The starting design, a helical minibinder of 75 residues, sat against the copper chaperone PCu(A)C from Piscirickettsiaceae using its first and third helices.

Target sequence: MRLNALHKLTLAAAVALSATTLPVQANDADQITVDAPYVREVPPGAMATGSFMVFHNRSDQTISLVKAGSEVANRVELHTHIHDNGIMKMREIEKIDIPAHGTTELKPGGLHIMLIDMPRIMQAGEDVTLTLQFSDGSKKTVTAPVQSMRGGHSGHKNMKHSMH

Starting design: QPKQPVDEDPVQHLHARMPLALFEGITQEKYEELSKAFEDIKEKYNYEDLNDELKRQYDDMKRLVEVFRNWLKSQ

Predicted starting complex, target first:
């Protein structure tokens, strides 16, 4: 009778499945995906620039970005743009909300992260490390390449991408 | 000597506008607009009458106008 090998394997599989415990709670940073982060290249002497990206929130709750930081800047602020009689202006804000199951875009002319008092010139192609802090105090680090202020290239060989 | 009244809206208003050129692109037309607006600020106010925050904003704008000019010349 060859019951022993199959019986033991079945028992071991059942025990292994029952021994798994899962973490109970994901923090805000785990619920947020950061897409396409970048830093804008600026002329020498500007000492300030913006960073832009897209947040995706997979949770059932609004999550807020409440603080950001980077070693390349002595001060980092969260900003929005407002219109005042047809003129765009920047305004500092306390937080950037990311709706439940939603997306928030940081873009030129809208919400953004402002890097202020940068001691050295950041050049296109360099990487900037950003630390993002969310409403529960959790943090996420992203790497944002510095992108050219002009951007005027026509390369496009595979521009669609996957095609095929 | 009494401090002259200062309309903080014009200084703060221009300071909130001027950095946008860094993100939108620096053109000759935008530079001339911003530079003229800053010259109007300089004619209207005595620097010494500005409070510390307005002095910082004024100095930022002065620096940025020079940055924009130098960038356009280097093109």
């Amino acid at each position: 009778m060859r019951l022993n090998a199959l019986h033991k394997l079945t028992l071991a599989a059942a025990v292994a499945l029952s021994a798994t415990t899962l973490p109970v709670q994901a923090n805000d940073a785990d619920q947020i995906t950061v897409d396409a982060p970048y830093v804008r290249e600026v002329p020498p002497g500007a000492m300030a620039t913006g960073s832009f990206m897209v947040f995706h929130n997979r949770s059932d709750q609004t999550i807020s970005l409440v603080k950001a930081g980077s070693e390349v800047a002595n001060r980092v602020e969260l900003h929005t743009h407002i219109h005042d009689n047809g003129i765009m202006k920047m305004r500092e804000i306390e937080k950037i909300d990311i709706p439940a199951h939603g997306t928030t875009e940081l873009k030129p002319g809208g919400l953004h992260i402002m890097l202020i008092d940068m001691p050295r010139i950041m050049q296109a192609g360099e990487d900037v490390t950003l630390t993002l802090q969310f409403s529960d105090g959790s943090k996420k680090t992203v790497t944002a390449p510095v992108q050219s202020m002009r951007g005027g290239h026509s390369g496009h060989k595979n521009m669609k991408h996957s095609m095929h | 000597q009494p401090k002259q009244p200062v309309d903080e809206d014009p200084v703060q208003h221009l300071h909130a506008r001027m950095p946008l050129a860094l993100f939108e692109g620096i053109t000759q037309e935008k530079y001339e607009e911003l530079s003229k607006a800053f010259e109007d600020i300089k004619e209207k106010y005595n620097y010494e009458d500005l409070n510390d925050e307005l002095k910082r904003q004024y100095d930022d704008m002065k620096r940025l106008v020079e940055v924009f000019r130098n960038w356009l010349k280097s093109q």

All structures and outcomes here were predicted by computation, and none was measured.

On binder helix 1, H13, A16, R17, P19 and L20 lay along the target strand from I87 to M90, while F23 rested on the target's T49, G50, F52, M90, H112 and M114. On helix 3, R63, V67 and W71 met the target loop from P43 to A46.

## Trial 1: I26F and Q75F

As a result of I26F and Q75F, much predicted affinity was lost. Binder I26 had leaned on target P43, and Q75 had hydrogen-bonded to target R150. A phenylalanine side chain cannot make that bond, but the variant had no reliable pose, and either mutation could have been responsible.

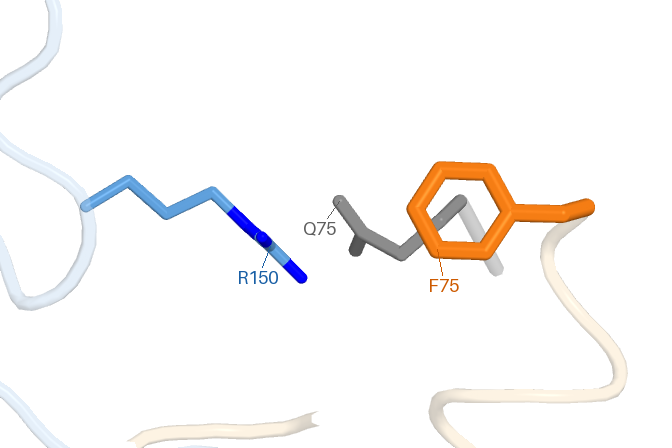
Q75F near target R150, overlaid on the earlier pose, with the old side chain gray, the new one orange and target residues blue. The close-ups each come from a single predicted structure, whose polar contacts are dashed; a bond that most other predictions lack is treated as absent in the text.

## Trial 2: F23I and V67Y

F23I and V67Y made the design a worse predicted binder, in a different pose. Binder I23 gained a backbone hydrogen bond with target G109 but lost F52 and M90, while Y67 left the target's P43 loop for M149 and R150. Losing either original fit may have mattered.

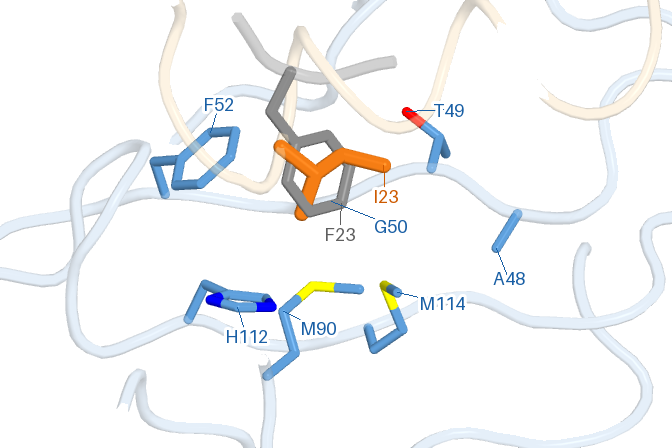
F23I among target T49, G50, F52, M90, H112 and M114.

## Trial 3: L20F and F23Y

With L20F and F23Y, predicted binding weakened sharply. Binder L20 had nestled against target H81, M88 and M90, beside the patch under F23. An extra ring or hydroxyl may have crowded this area, though the new placement was too uncertain to tell.

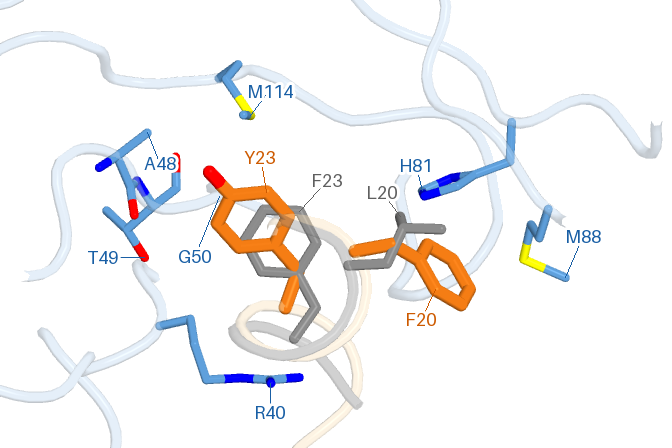
L20F and F23Y near target R40, T49, H81, M88 and M114.

## Trial 4: Q12D

Placed in the best design so far, Q12D shifted modelled binding very unfavorably. Binder Q12 had made no consistent contact and the variant could not be placed reliably, so contacts did not explain this. Aspartate is a poor helix former and may have unsettled helix 1.

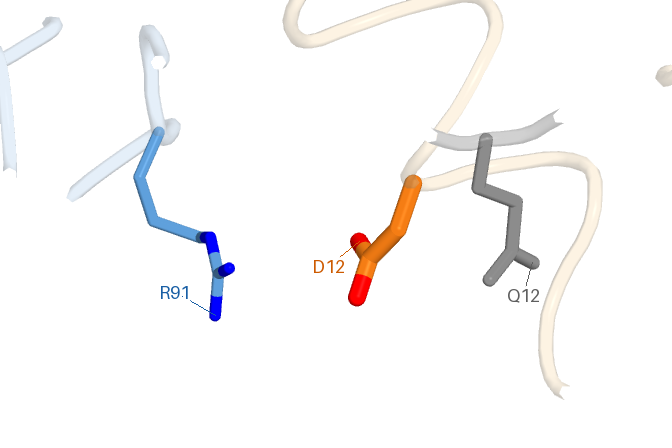
Q12D with target R91.

## Trial 5: R17Y and W71L

Once R17Y and W71L were present, the binder's predicted hold loosened greatly. Its R17 had lain against target I87 and K89, and its W71 against P43, M149 and R150. Both ends of the interface changed together, with no dependable pose to show which suffered.

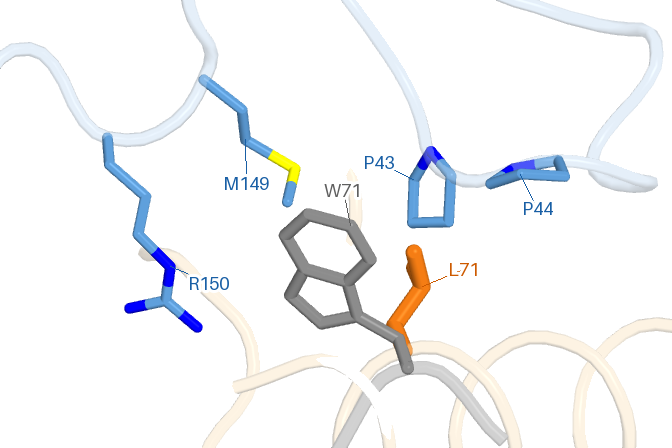
W71L overlaid on the earlier pose, with target P43, P44, M149 and R150.

## Trial 6: A16Y and V67I

A16Y and V67I cost a great deal of predicted affinity and left the pose uncertain. Binder A16 had been close enough to target M90 for their backbones to hydrogen-bond, probably leaving little room for tyrosine. The added bulk at binder position 67, against target P43, G45 and A46, could also have contributed.

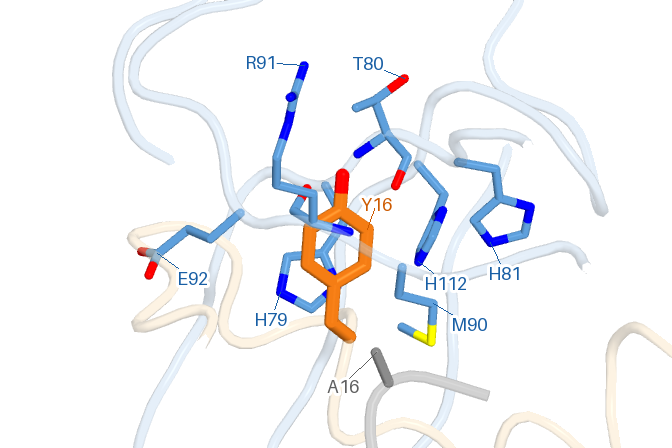
A16Y overlaid on the earlier pose, near target H81, M90, R91 and H112.

## Trial 7: L22K

L22K made the design bind far worse in the prediction, with no trustworthy pose. Binder L22 had covered target V42 and A46. Since this mutation came alone, it suggested that this small nonpolar patch suits leucine much better than a charged side chain.

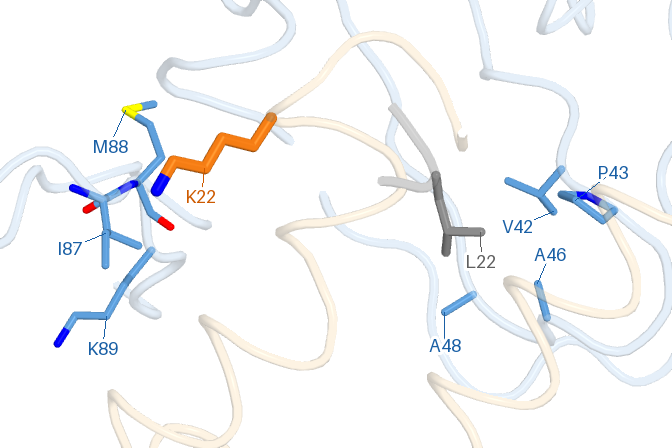
L22K overlaid on the earlier pose, with target residues including V42, P43 and A46.

## Trial 8: Q75R

With Q75R, computed binding weakened. The binder's terminal glutamine had hydrogen-bonded to target R150, and arginine would bring a like charge there. Repulsion was plausible, although the variant's position was poorly defined.

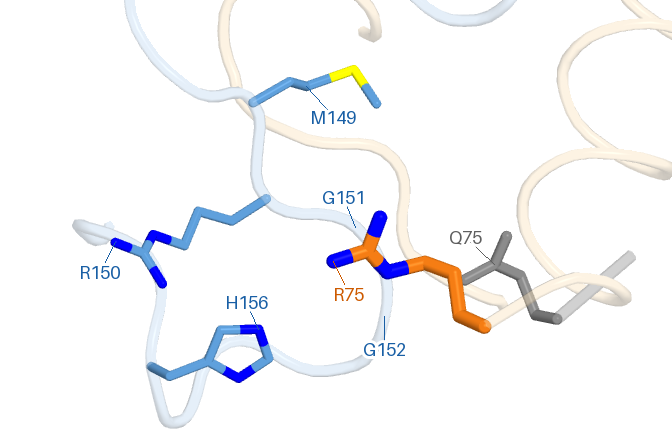
Q75R near target M149, R150 and H156.

## Trial 9: F23I and I26E

Introducing F23I and I26E shifted predicted binding strongly for the worse, and no clear pose emerged. The binder gave up its ring against target F52 and its neighbors, and acquired a charge where I26 had touched target P43. Both could have spoiled nonpolar packing.

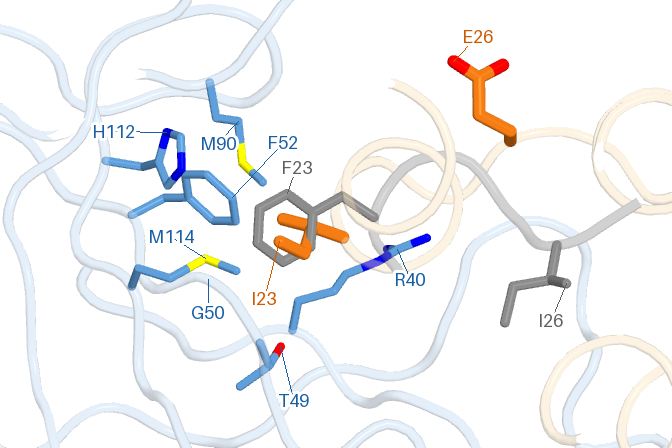
F23I and I26E with target R40, F52, M90, H112 and M114.

## Trial 10: H13N and A37E

Once H13N and A37E were present, the binder's predicted hold tightened, and both were carried forward. Contacts offered little explanation. Binder H13 had packed against target I87 and K89 and hydrogen-bonded to the latter, whereas N13 only grazed K89. Binder R63 also lost its hydrogen bond to the backbone of target A46. Position 37, on helix 2, made no lasting contact before or after, and neither mutation could be credited alone.

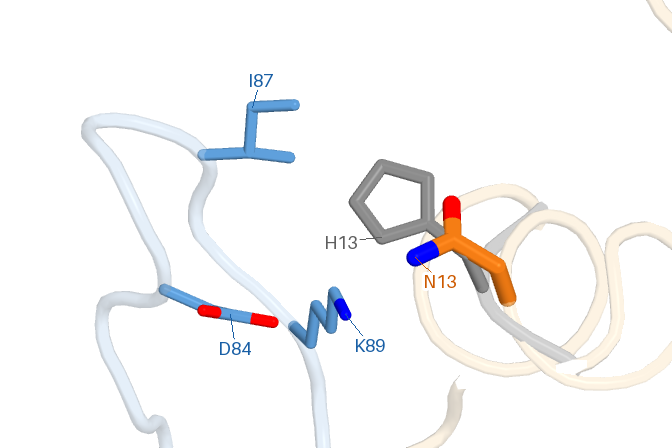
H13N beside target D84, I87 and K89.

## Trial 11: Q4E and N13Q

As a result of Q4E and N13Q, predicted affinity fell. Binder position 4 lost a faint contact with target R91, while Q13 brushed target K89 much as N13 had. These small differences did not account for the decline.

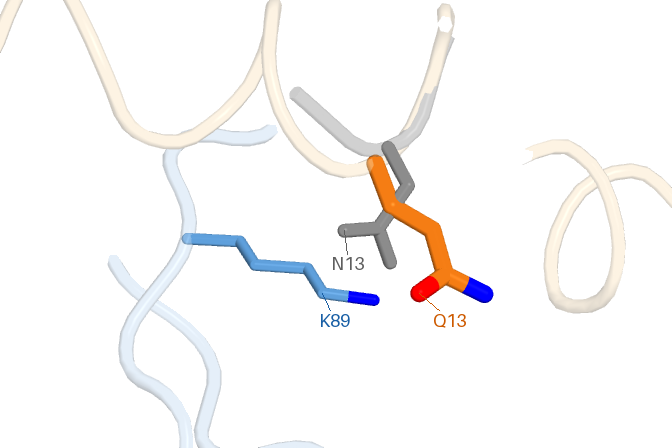
N13Q beside target K89.

## Trial 12: Q12D

Q12D, now alongside N13 and E37, made the design a far worse predicted binder. Again Q12 had no stable contact to lose, and the pose became unreliable. The repeat pointed to aspartate itself being poorly tolerated here.

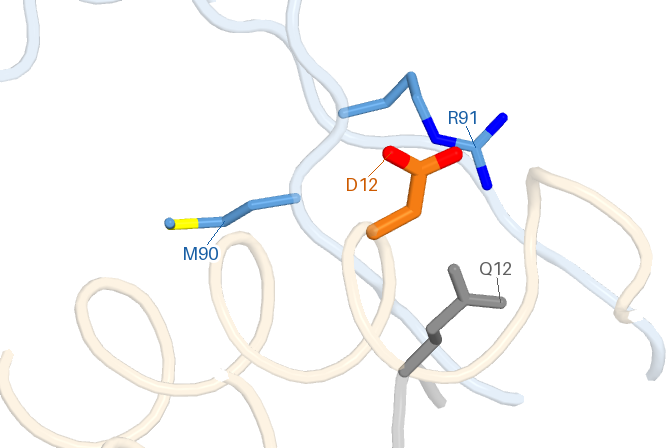
Q12D overlaid on the earlier pose, with target M90 and R91.

## Trial 13: G25A

With G25A, modelled binding weakened. Neither residue at this binder loop position kept contact with the target, so the interface gave no reason. The loop may need a backbone conformation that glycine adopts more easily.

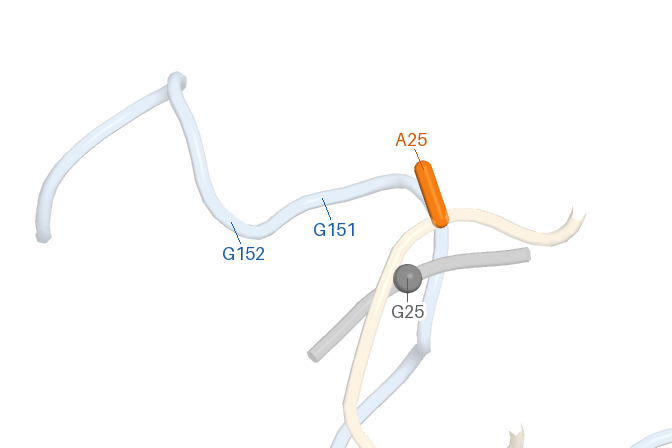
G25A with target G151 and G152.

## Trial 14: P19F

Placed in the best design so far, P19F shifted predicted binding very favorably and was kept. Binder P19 had touched only target M90, whereas F19 reached M47, M90 and M114. Flexible methionines pack well around aromatic rings, which probably helped, and removing proline may also have steadied helix 1.

The pose shifted too. Binder D9 gained a salt bridge with target K89, and Q12 now packed against and hydrogen-bonded to that lysine. In exchange, binder A16 lost its backbone hydrogen bond with target M90, and binder R17 and L20 parted from target I87 and H81, respectively.

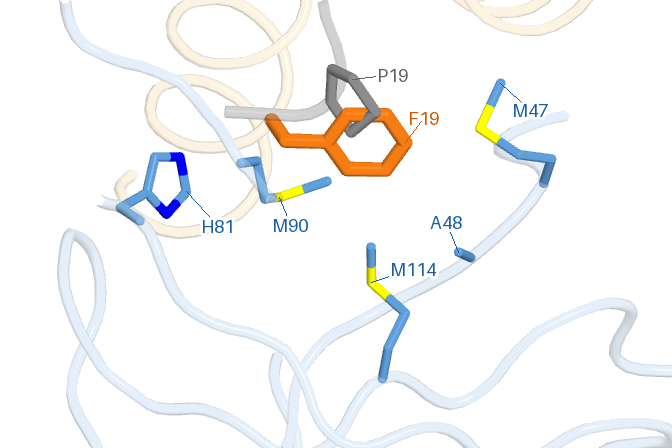
P19F among target M47, A48, H81, M90 and M114.

## Trial 15: W71G

With W71G present, the binder's predicted hold stayed about the same, and the mutation was not kept. Binder W71 had covered target P43, P44 and M149, while glycine scarcely reached P43. That packing apparently added little in this design.

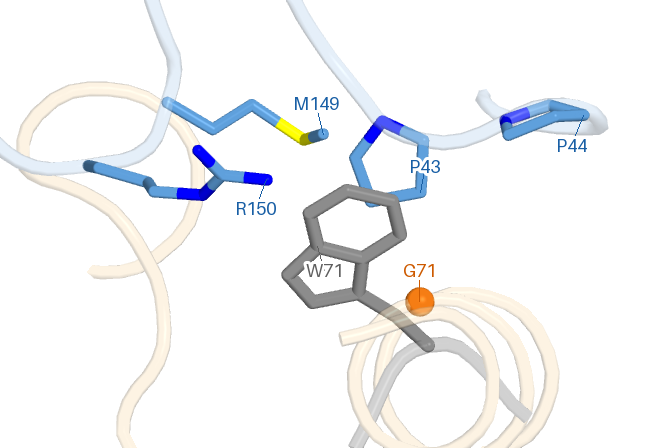
W71G beside target P43, P44, M149 and R150.

## Trial 16: D9N and W71Y

D9N and W71Y brought no real gain or loss of predicted affinity, and neither was retained. Binder N9 replaced the salt bridge to target K89 with a hydrogen bond and touched I87. Binder Y71 kept target P43 and M149 but not P44. Both seemed workable substitutes, although opposing effects could have cancelled.

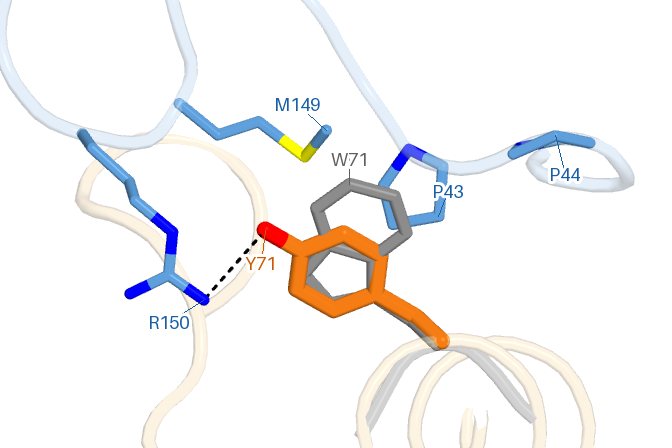
W71Y beside target P43, P44, M149 and R150.

## Trial 17: A16V and F23I

A16V and F23I made the design a worse predicted binder. Binder V16 stayed against target M88, K89 and M90, but packed on H81 in place of a backbone hydrogen bond. Binder I23 added packing with target R40 while losing G50, H81, H112 and M114. Elsewhere, despite some new packing, binder F19 and D60 left target M47, R63 lost its hydrogen bond to target G45, and D9 approached the like-charged target D84. Isoleucine probably filled the site less well than phenylalanine, though its effect was not isolated.

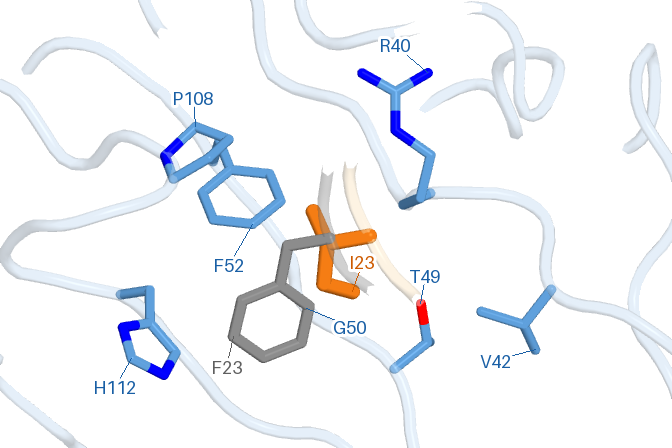
F23I among target R40, T49, G50, F52, P108 and H112.

## The best design and what the target favors

The best design overall came from trial 14. It carried H13N, P19F and A37E, and was predicted to bind far better than the start.

Final design: QPKQPVDEDPVQNLHARMFLALFEGITQEKYEELSKEFEDIKEKYNYEDLNDELKRQYDDMKRLVEVFRNWLKSQ

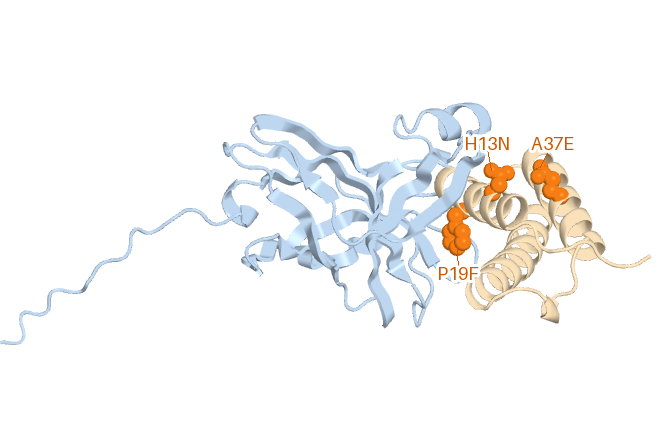
The final complex, with the target pale blue, the binder pale orange and the side chains that differ from the start as orange spheres.

The predictions favored two phenylalanines on binder helix 1: F19 among target M47, M90 and M114, and F23 over the patch around target G50, F52 and H112. The evidence for F19 was direct, whereas every replacement of F23 fared worse but came with a second mutation. Around these rings, the favored binder kept a small A16 and nonpolar L20 and L22, with polar D9 and Q12 engaging target K89 and N13 hydrogen-bonding to the backbone of target M88. On helix 3, D60, R63 and L64 gathered around target M47 and V67 met the target's P43 loop, while position 71 was forgiving.

The predictions disfavored aspartate at binder position 12, lysine at 22, alanine in place of G25, and arginine at 75, where glutamine bonded to target R150. Less certainly, since the mutations were paired, they also disfavored extra bulk at 16 and 20 and replacing I26 or V67.